Biochemist: A tryptophan stands out in an acidic loop of our target, an Alteromonadaceae protein annotated as a twin-arginine translocation pathway signal. The binder is a nanobody, numbered sequentially rather than by an antibody scheme.

Target: MERRALLKLIATATGAGLVCSPAMAVWEEQAPLTTVAQSGLSDATVALITELCETVLPRTDTPGAKDAGLPTFFIGMMREGYTAEQQKLMEAGFADVDARAKNQYGKLFVSLNNKQKTELASALDTEALAFNNGESTGWDGSDYEGLPHYFTLYKQLMIFGFFTSKVGGTQVLRHVDIPGDYRDIEYKKGDKAWMTVWPL

Starting binder: EVQLVESGGGLVQPGGSLRLSCAASGFTILVYPMHWVRQAPGKGLEWIGRINRLDNTKYAPSLKSLVTISRDNSKNTLYLQMNSLRAEDTATYYCVRDDYTDTDPRSYHWGQGTTVTVSS

This is the structural model for those sequences.
């Protein structure tokens, strides 16, 4: 896949301008060196990341995130390609996902069925779009802080990692329903058409 | 459900100090901007300040030297430290999660409030 087409796809799918992340500048030509074991993440967090990746990029009649090794890539790149502030936000997001799962379904995310996982991820994605498109607040005129919603960081990393993998780039891309021509995709603030690109 | 529960209100003497707490559940406070707002009896809402996802704070100019907002992410709890309290600081104090919409902040998630009375 050409880099320009992939970056346009990511922007369309996340409803936000591409986050300028050191991780995205590095990813094109290098796999991360940090292993799951070296990441310092608990087994529970690793399992959560694995199920999040598969929820965003599920196996269908084409391979999913697990088939592409995306969870391992995600963990390594989170450690190597993101600033300390971005990593802090991403890790708080893992706890937030489980807090939401417990609040809504009484279970941790990994214990939800596929419909429940999709519902929660879709709600997070809708919230992330609103966050990224919103100007803060009638009270103080602040403060996107240069950081998007944590789920935007996840989704951008997941899409990038998946479609730069051999499996995703060679076996899946042609089956993705992307609105319009890649060359002519228009990004619209608040446009939910990005959700039709990926099964969520 | 998302819940915010304020505590630590009560009667305090003028010149005193008080720390209010806001226990959050159903979400992680680090991932949202969080605000403190108060309402004196018979008055409108007054924004006190906020802490953002990077722990940077802003305060209403009139309160800047009198209040401090902090949080303990391990306890999922937001705090408001108030010093040099005056009778005019008598109000119900609310913890508010900034839901980052461009709509009216009154539709955000609010706690039920804790009442502070500053009186001899």
């Amino acid at each position: 896949m050409e880099r320009r087409a992939l970056l346009k796809l990511i922007a369309t799918a996340t409803g936000a301008g591409l986050v300028c992340s050191p991780a995205m500048a590095v990813w094109e030509e290098q796999a991360p060196l940090t292993t799951v074991a070296q990441s310092g993440l608990s087994d529970a967090t690793v399992a959560l990341i694995t199920e999040l990746c598969e929820t965003v990029l599920p196996r269908t009649d084409t391979p999913g995130a697990k088939d592409a090794g995306l969870p391992t890539f995600f963990i390594g790149m989170m450690r190597e390609g993101y600033t300390a502030e971005q990593q802090k936000l991403m890790e708080a997001g893992f706890a937030d996902v489980d807090a939401r799962a417990k609040n809504q379904y009484g279970k941790l995310f990994v214990s939800l069925n596929n419909k429940q996982k999709t519902e929660l991820a879709s709600a997070l994605d809708t919230e992330a779009l609103a966050f990224n498109n919103g100007e803060s607040t009638g009270w103080d005129g602040s403060d996107y802080e240069g950081l998007p919603h944590y789920f935007t960081l996840y989704k951008q990393l997941m899409i990038f990692g998946f479609f730069t993998s051999k499996v995703g780039g060679t076996q899946v891309l042609r089956h993705v329903d992307i609105p319009g021509d890649y060359r002519d995709i228009e990004y619209k603030k608040g446009d939910k058409a990005w959700m039709t690109v990926w099964p969520l | 459900e998302v819940q915010l529960v304020e505590s630590g209100g009560g009667l305090v003497q003028p010149g005193g100090s008080l720390r209010l707490s806001c226990a959050a559940s159903g979400f992680t406070i680090l991932v949202y901007p969080m605000h403190w707002v108060r309402q004196a009896p018979g008055k409108g809402l007054e924004w006190i300040g906020r802490i953002n996802r990077l722990d940077n704070t802003k305060y209403a100019p009139s309160l800047k030297s009198l209040v401090t907002i902090s949080r303990d992410n391990s306890k999922n709890t937001l705090y408001l430290q108030m010093n040099s309290l005056r009778a005019e600081d008598t109000a119900t104090y609310y913890c508010v999660r900034d839901d980052y919409t461009d709509t009216d902040p009154r539709s955000y998630h609010w706690g039920q409030g804790t009442t502070v009375t500053v009186s001899s």

How do they meet?

Structural biologist: That tryptophan, Trp139, rests against binder His35, Val37, Trp47, Val96, Pro105 and Trp110. CDR1 lies against the target's helices, while CDR2 reaches the loop's acids. All structures and binding effects here are computed predictions, not laboratory measurements.

Biochemist: Imagine the starting binder with only T28V changed. How does its affinity compare?

Structural biologist: Predicted affinity is far higher, making this the best design so far. In CDR1, valine gives up threonine's side-chain hydrogen bond to target Asp96, keeps the backbone bond and packing there, and adds contact with Ala95. This stretch of helix probably suits a nonpolar side chain.

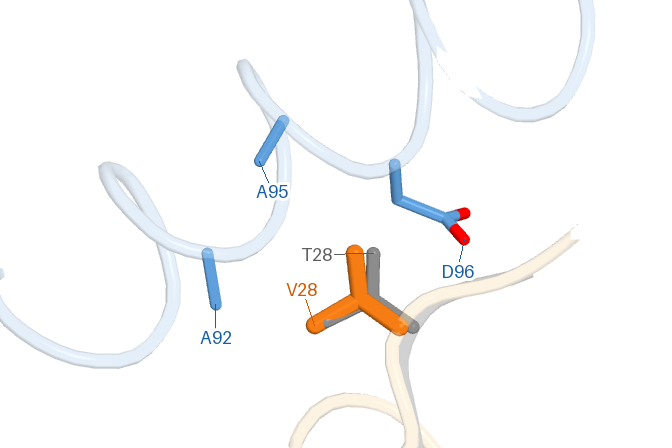
T28V is shown with the old side chain gray, the new one orange, and target Ala92, Ala95 and Asp96 blue. Throughout, dashed lines are the polar contacts of just the one model drawn; the text goes by what most predictions agree on, which may be fewer bonds.

Biochemist: Will adding V28K, N52I and L54S let it engage more strongly?

Structural biologist: No, far less strongly, by prediction. Binder Val28 normally meets target Ala95 and Asp96, while CDR2's Asn52 and Leu54 cover target Glu145, Glu85 and Leu147. The variant has no reliable placement, and I can't single out one mutation.

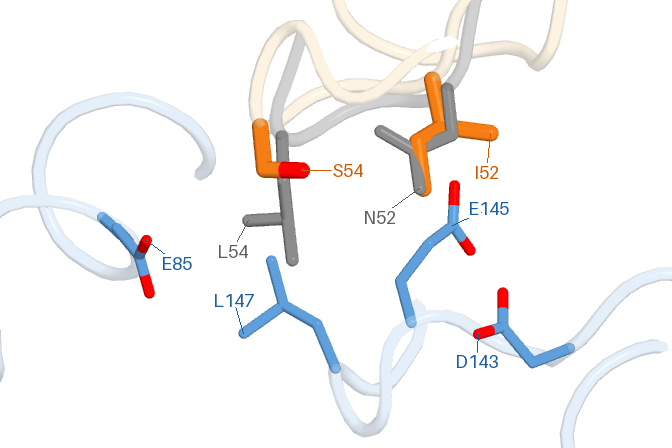
L54S and N52I are overlaid on the earlier pose near target Glu85, Asp143, Glu145 and Leu147.

Biochemist: I'm worried T103E might wreck binding. Should I be?

Structural biologist: No, it seems to leave predicted binding alone. Thr103 in CDR3 only grazes target Glu135, and glutamate finds no lasting partner, so little appears to be at stake. Threonine stays.

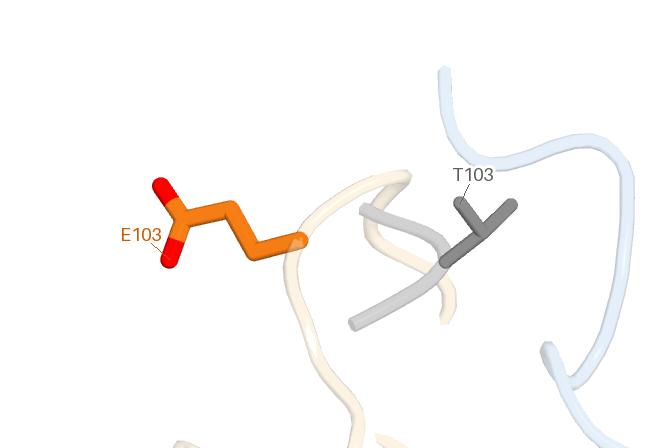
T103E is shown with the old binder laid onto the new pose.

Biochemist: Should R53I be considered a downgrade?

Structural biologist: Yes, a large predicted downgrade, with no dependable pose. Arg53 in CDR2 lies against target Leu89, Phe131 and Leu147 and hydrogen-bonds to the backbone of Leu147 and Pro148. Isoleucine is shorter, and its side chain cannot donate those bonds, which may explain the loss.

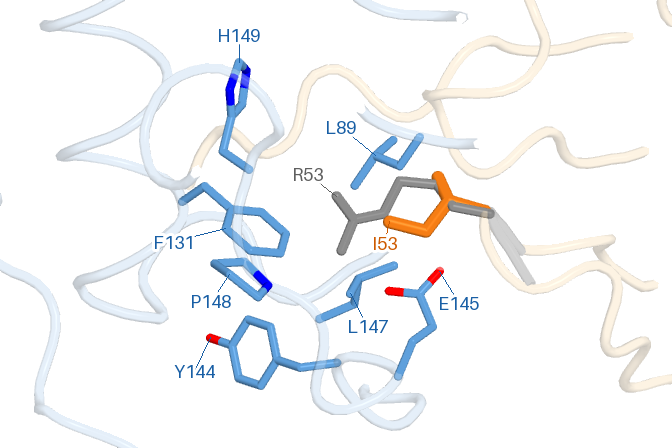
R53I is overlaid on the earlier pose near target Leu89, Phe131, Leu147 and Pro148.

Biochemist: If we make Y100F, do we lose affinity?

Structural biologist: No, modelled affinity is kept. This CDR3 ring still rests on target Phe131, although its contacts with Ser136 go, and binder Lys58 now touches target Asp140. The hydroxyl looks dispensable, but the mutation isn't carried forward.

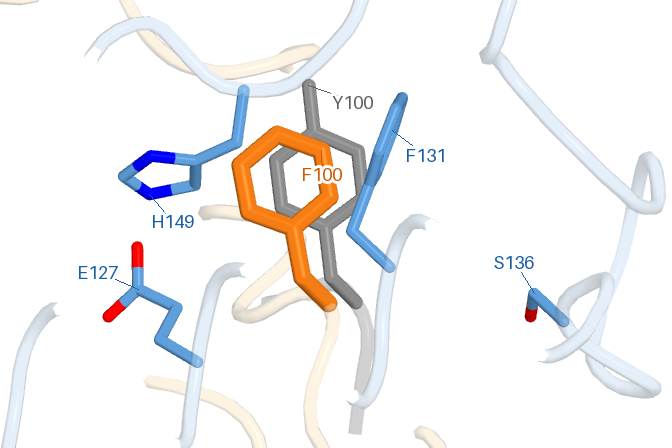
Y100F appears with target Glu127, Phe131, Ser136 and His149.

Biochemist: How does a version differing only by F27L compare?

Structural biologist: Its predicted affinity is lower than that of the best design so far. Either CDR1 residue only brushes target Asp96 and Ala99, so direct contacts don't explain this. Phenylalanine may help support the loop's shape.

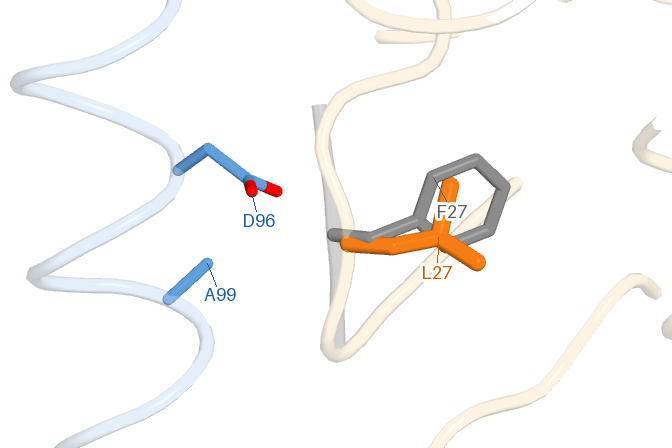
F27L appears beside target Asp96 and Ala99.

Biochemist: Will V96I strengthen binding?

Structural biologist: No, it's expected to bind about as strongly. Both side chains meet target Trp139 from the framework, which apparently accommodates the extra carbon without benefit. Valine stays.

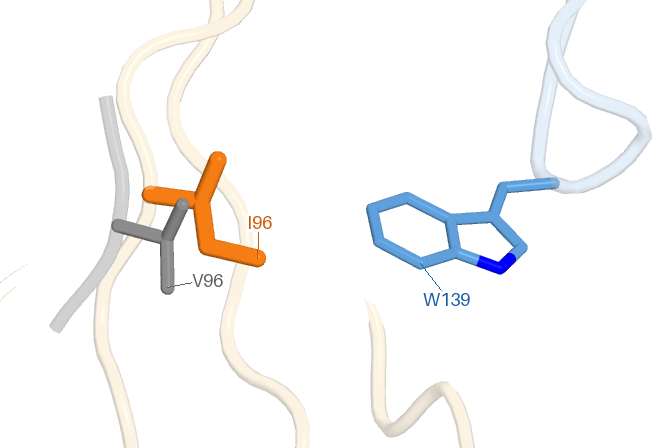
V96I is shown beside target Trp139.

Biochemist: Should I worry about V31Y?

Structural biologist: Yes, binding is predicted to worsen sharply. Val31 in CDR1 nestles among the target's helical Leu89, Ala92, Asp96 and Tyr150. Tyrosine is probably too bulky for that space, and no convincing complex emerges.

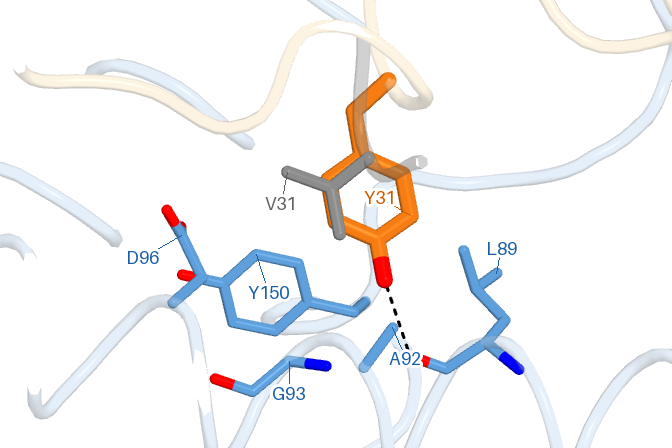
V31Y appears among target Leu89, Ala92, Gly93, Asp96 and Tyr150.

Biochemist: Does R53A count as a step down?

Structural biologist: Yes, a predicted step down. Arginine's packing and hydrogen bonds disappear, and the binder sits differently, with its Ala53 backbone bonded to target Lys155. That suggests arginine helps set the binder's orientation.

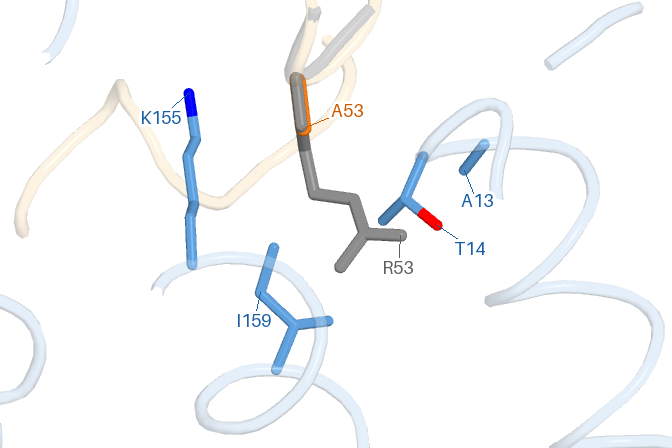
R53A appears near target Ala13, Lys155 and Ile159, with the old binder laid onto the new pose.

Biochemist: Do we lose affinity with G26I, Y32N and R53S together?

Structural biologist: Yes, computed affinity falls steeply, and the placement is uncertain. Beforehand, binder Gly26 hardly reaches the target, while Tyr32 hydrogen-bonds to target Arg100 and Glu127. Losing binder Arg53 plausibly contributes, given the single mutations, but its share is unknown.

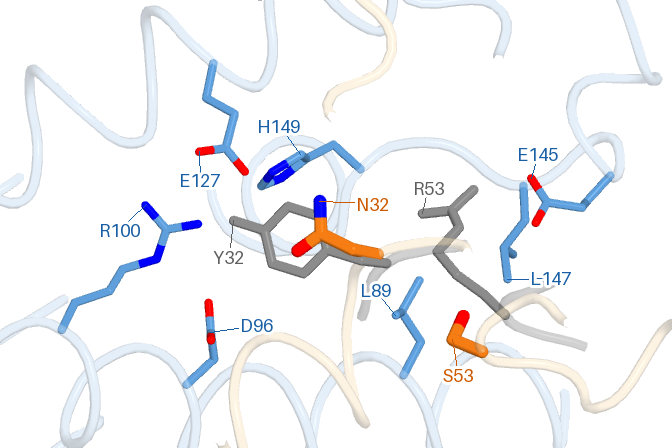
R53S and Y32N are overlaid on the earlier pose near target Arg100, Glu127 and Leu147.

Biochemist: Picture R53Y alone. Where does its affinity stand?

Structural biologist: Lower than the best design so far, in the prediction. The binder shifts, setting Tyr53 against target Ala13, Lys155, Gln156 and Ile159. Hydrogen bonds to Lys155 and Gln156 apparently don't compensate for arginine's contacts.

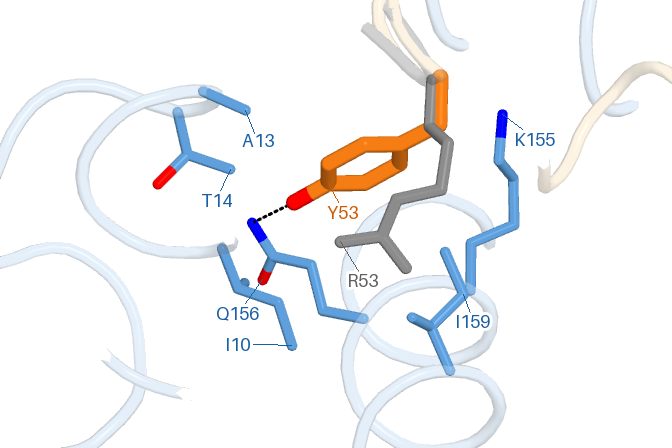
R53Y appears near target Ala13, Lys155, Gln156 and Ile159, with the old binder laid onto the new pose.

Biochemist: Will F27K, V28E and P105F give a stronger grip?

Structural biologist: No, a far weaker one is predicted, without a trustworthy pose. Glutamate could be repelled by target Asp96, which valine packs against, and phenylalanine could crowd target Trp139, where proline fits. Losing binder Phe27 may also matter, but these effects can't be separated.

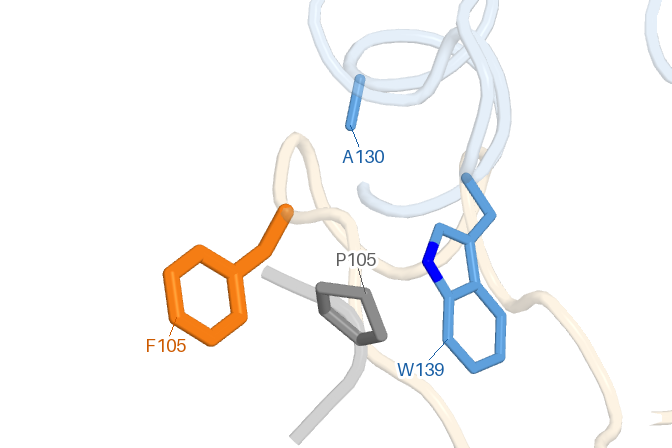
P105F is overlaid on the earlier pose beside target Ala130 and Trp139.

Biochemist: Is there reason to fear D98H?

Structural biologist: No, modelled binding hardly moves. Asp98 in CDR3 skims target Gly138, whereas histidine leans on Gly141, and binder Tyr100 loses a backbone bond to target Ser136. The changes may offset each other, and aspartate stays.

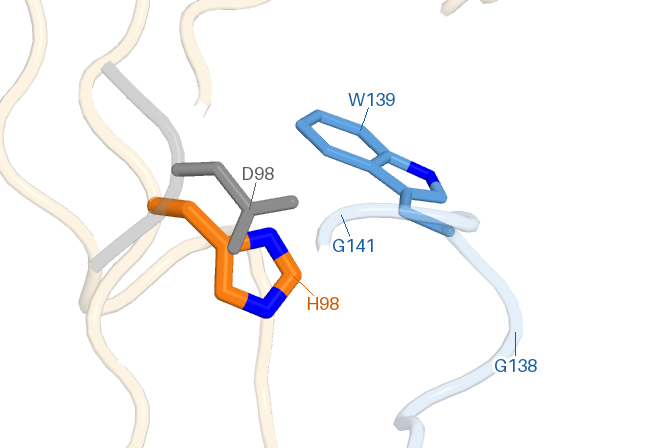
D98H appears with target Gly138, Trp139 and Gly141.

Biochemist: Would you call D99T a downgrade?

Structural biologist: No, a predicted upgrade, and it joins T28V in the best design so far. Asp99 in CDR3 has no stable target contact, and threonine only grazes target Phe131, so the benefit may be indirect. Binder Trp47 and Arg50 gain contacts with target Gly141, and shedding a negative charge may suit this acidic surface.

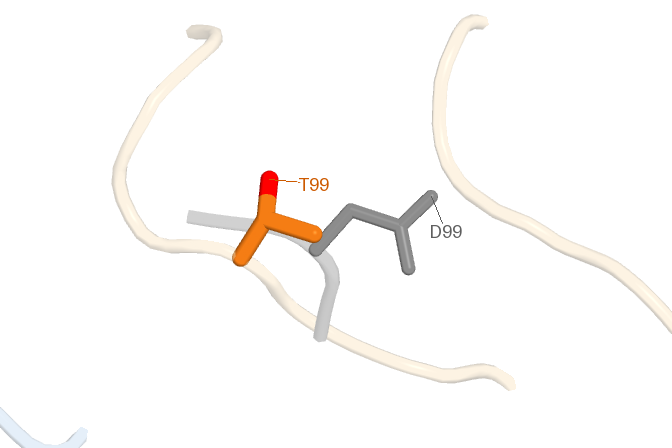
D99T is shown in close-up, with no target residue near enough to draw.

Biochemist: If we make R53Y on this new background, do we lose affinity?

Structural biologist: Yes, predicted affinity falls a long way. Tyrosine touches target Leu89 and Leu147 but lacks arginine's bonds to the Leu147 and Pro148 backbone. Binder Asp55 also loses its salt bridge to target Lys88, and the new contacts with target Gly141 vanish. Packing alone seems insufficient here.

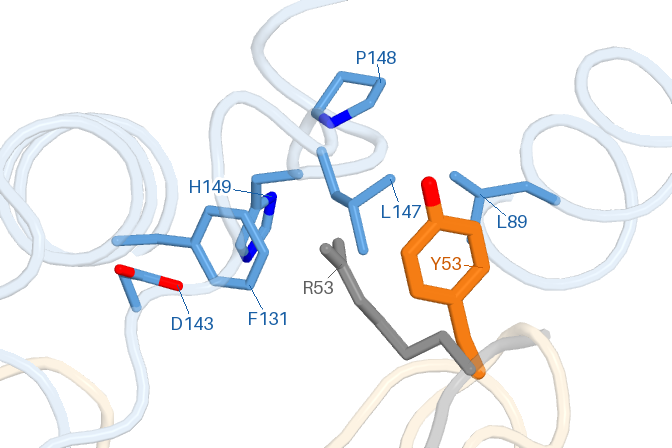
R53Y appears with target Leu89, Phe131, Leu147 and Pro148.

Biochemist: Imagine Y32R, P33R and Y100H together. How does affinity compare?

Structural biologist: It's predicted to be higher, so all three enter the best design so far. In CDR1, Pro33 scarcely meets the target, whereas Arg33 forms salt bridges with target Asp143 and Glu145. Binder Arg32 trades tyrosine's hydrogen bonds for a salt bridge to target Glu127, though it sits near the target's like-charged Arg100. Binder His100 keeps only tyrosine's contact with target Phe131. Better charge matching is a plausible reason, but the gain belongs to the set.

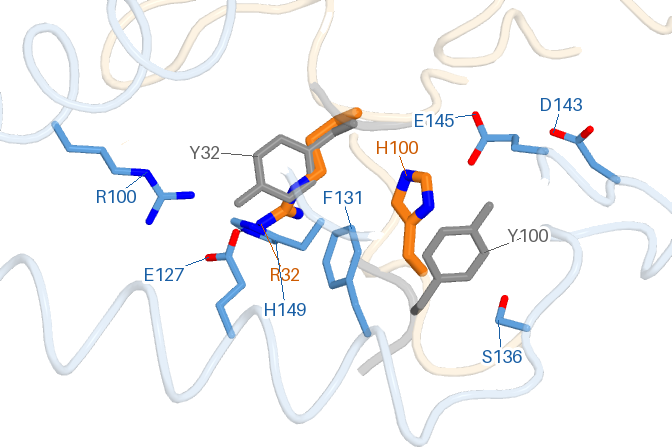
Y100H and Y32R appear with target Arg100, Glu127, Phe131 and Asp143.

Biochemist: Will R33N make that design engage more strongly?

Structural biologist: No, much less strongly, according to the prediction. Short, neutral asparagine hardly reaches target Asp143 and Glu145, and the salt bridges go. Binder Asn52 and Lys58 also lose polar bonds to that loop. This supports an important role for Arg33 in this design.

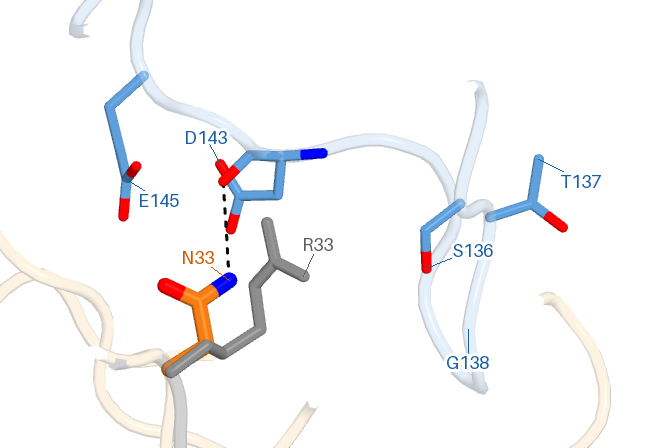
R33N appears with target Gly138, Asp143 and Glu145.

Biochemist: Could D55E spoil binding?

Structural biologist: No, predicted binding is about the same. Either acid in CDR2 forms a salt bridge with target Lys88, so the extra length seems immaterial. Aspartate stays.

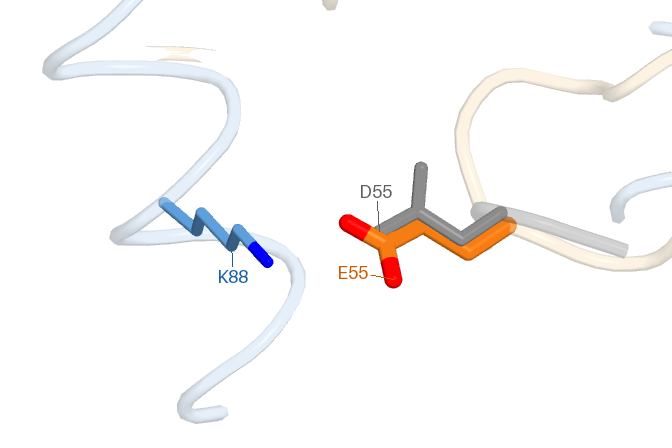
D55E is shown beside target Lys88.

Biochemist: Which design comes out best overall?

Structural biologist: The one carrying T28V, Y32R, P33R, D99T and Y100H. It's predicted to bind far better than the start, with a confidently modelled interface.

Its sequence: EVQLVESGGGLVQPGGSLRLSCAASGFVILVRRMHWVRQAPGKGLEWIGRINRLDNTKYAPSLKSLVTISRDNSKNTLYLQMNSLRAEDTATYYCVRDTHTDTDPRSYHWGQGTTVTVSS

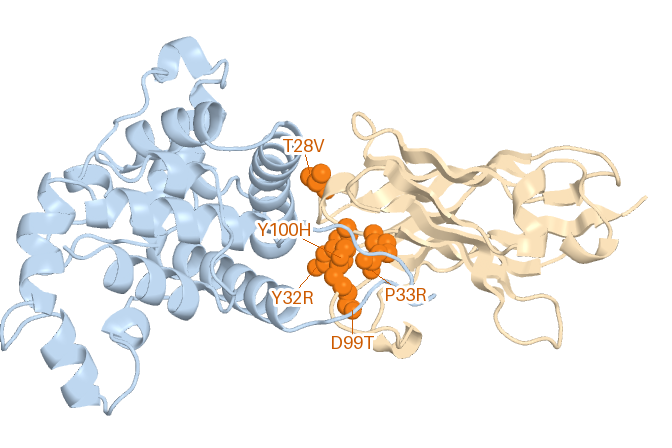
The whole final complex shows the target in pale blue and the binder in pale orange, with side chains that differ from the start as orange spheres.

Biochemist: So what does this target want from a binder?

Structural biologist: The predictions favor small nonpolar side chains against its helices, as with binder Val28 and Val31, and a largely aromatic cradle around target Trp139. Along the acidic loop they favor long, positive hydrogen-bond donors: binder Arg33 for target Asp143 and Glu145, and binder Arg53 for the target backbone at Leu147 and Pro148. They also prefer phenylalanine to leucine at binder position 27, and threonine to aspartate at 99.

Conservative changes at binder positions 55, 96 and 100 look tolerated. For predicted affinity, avoid a bulky ring at 31, a short neutral replacement for Arg33, and any loss of Arg53. Be wary of charge at 28 too, although that evidence comes only from combined mutations.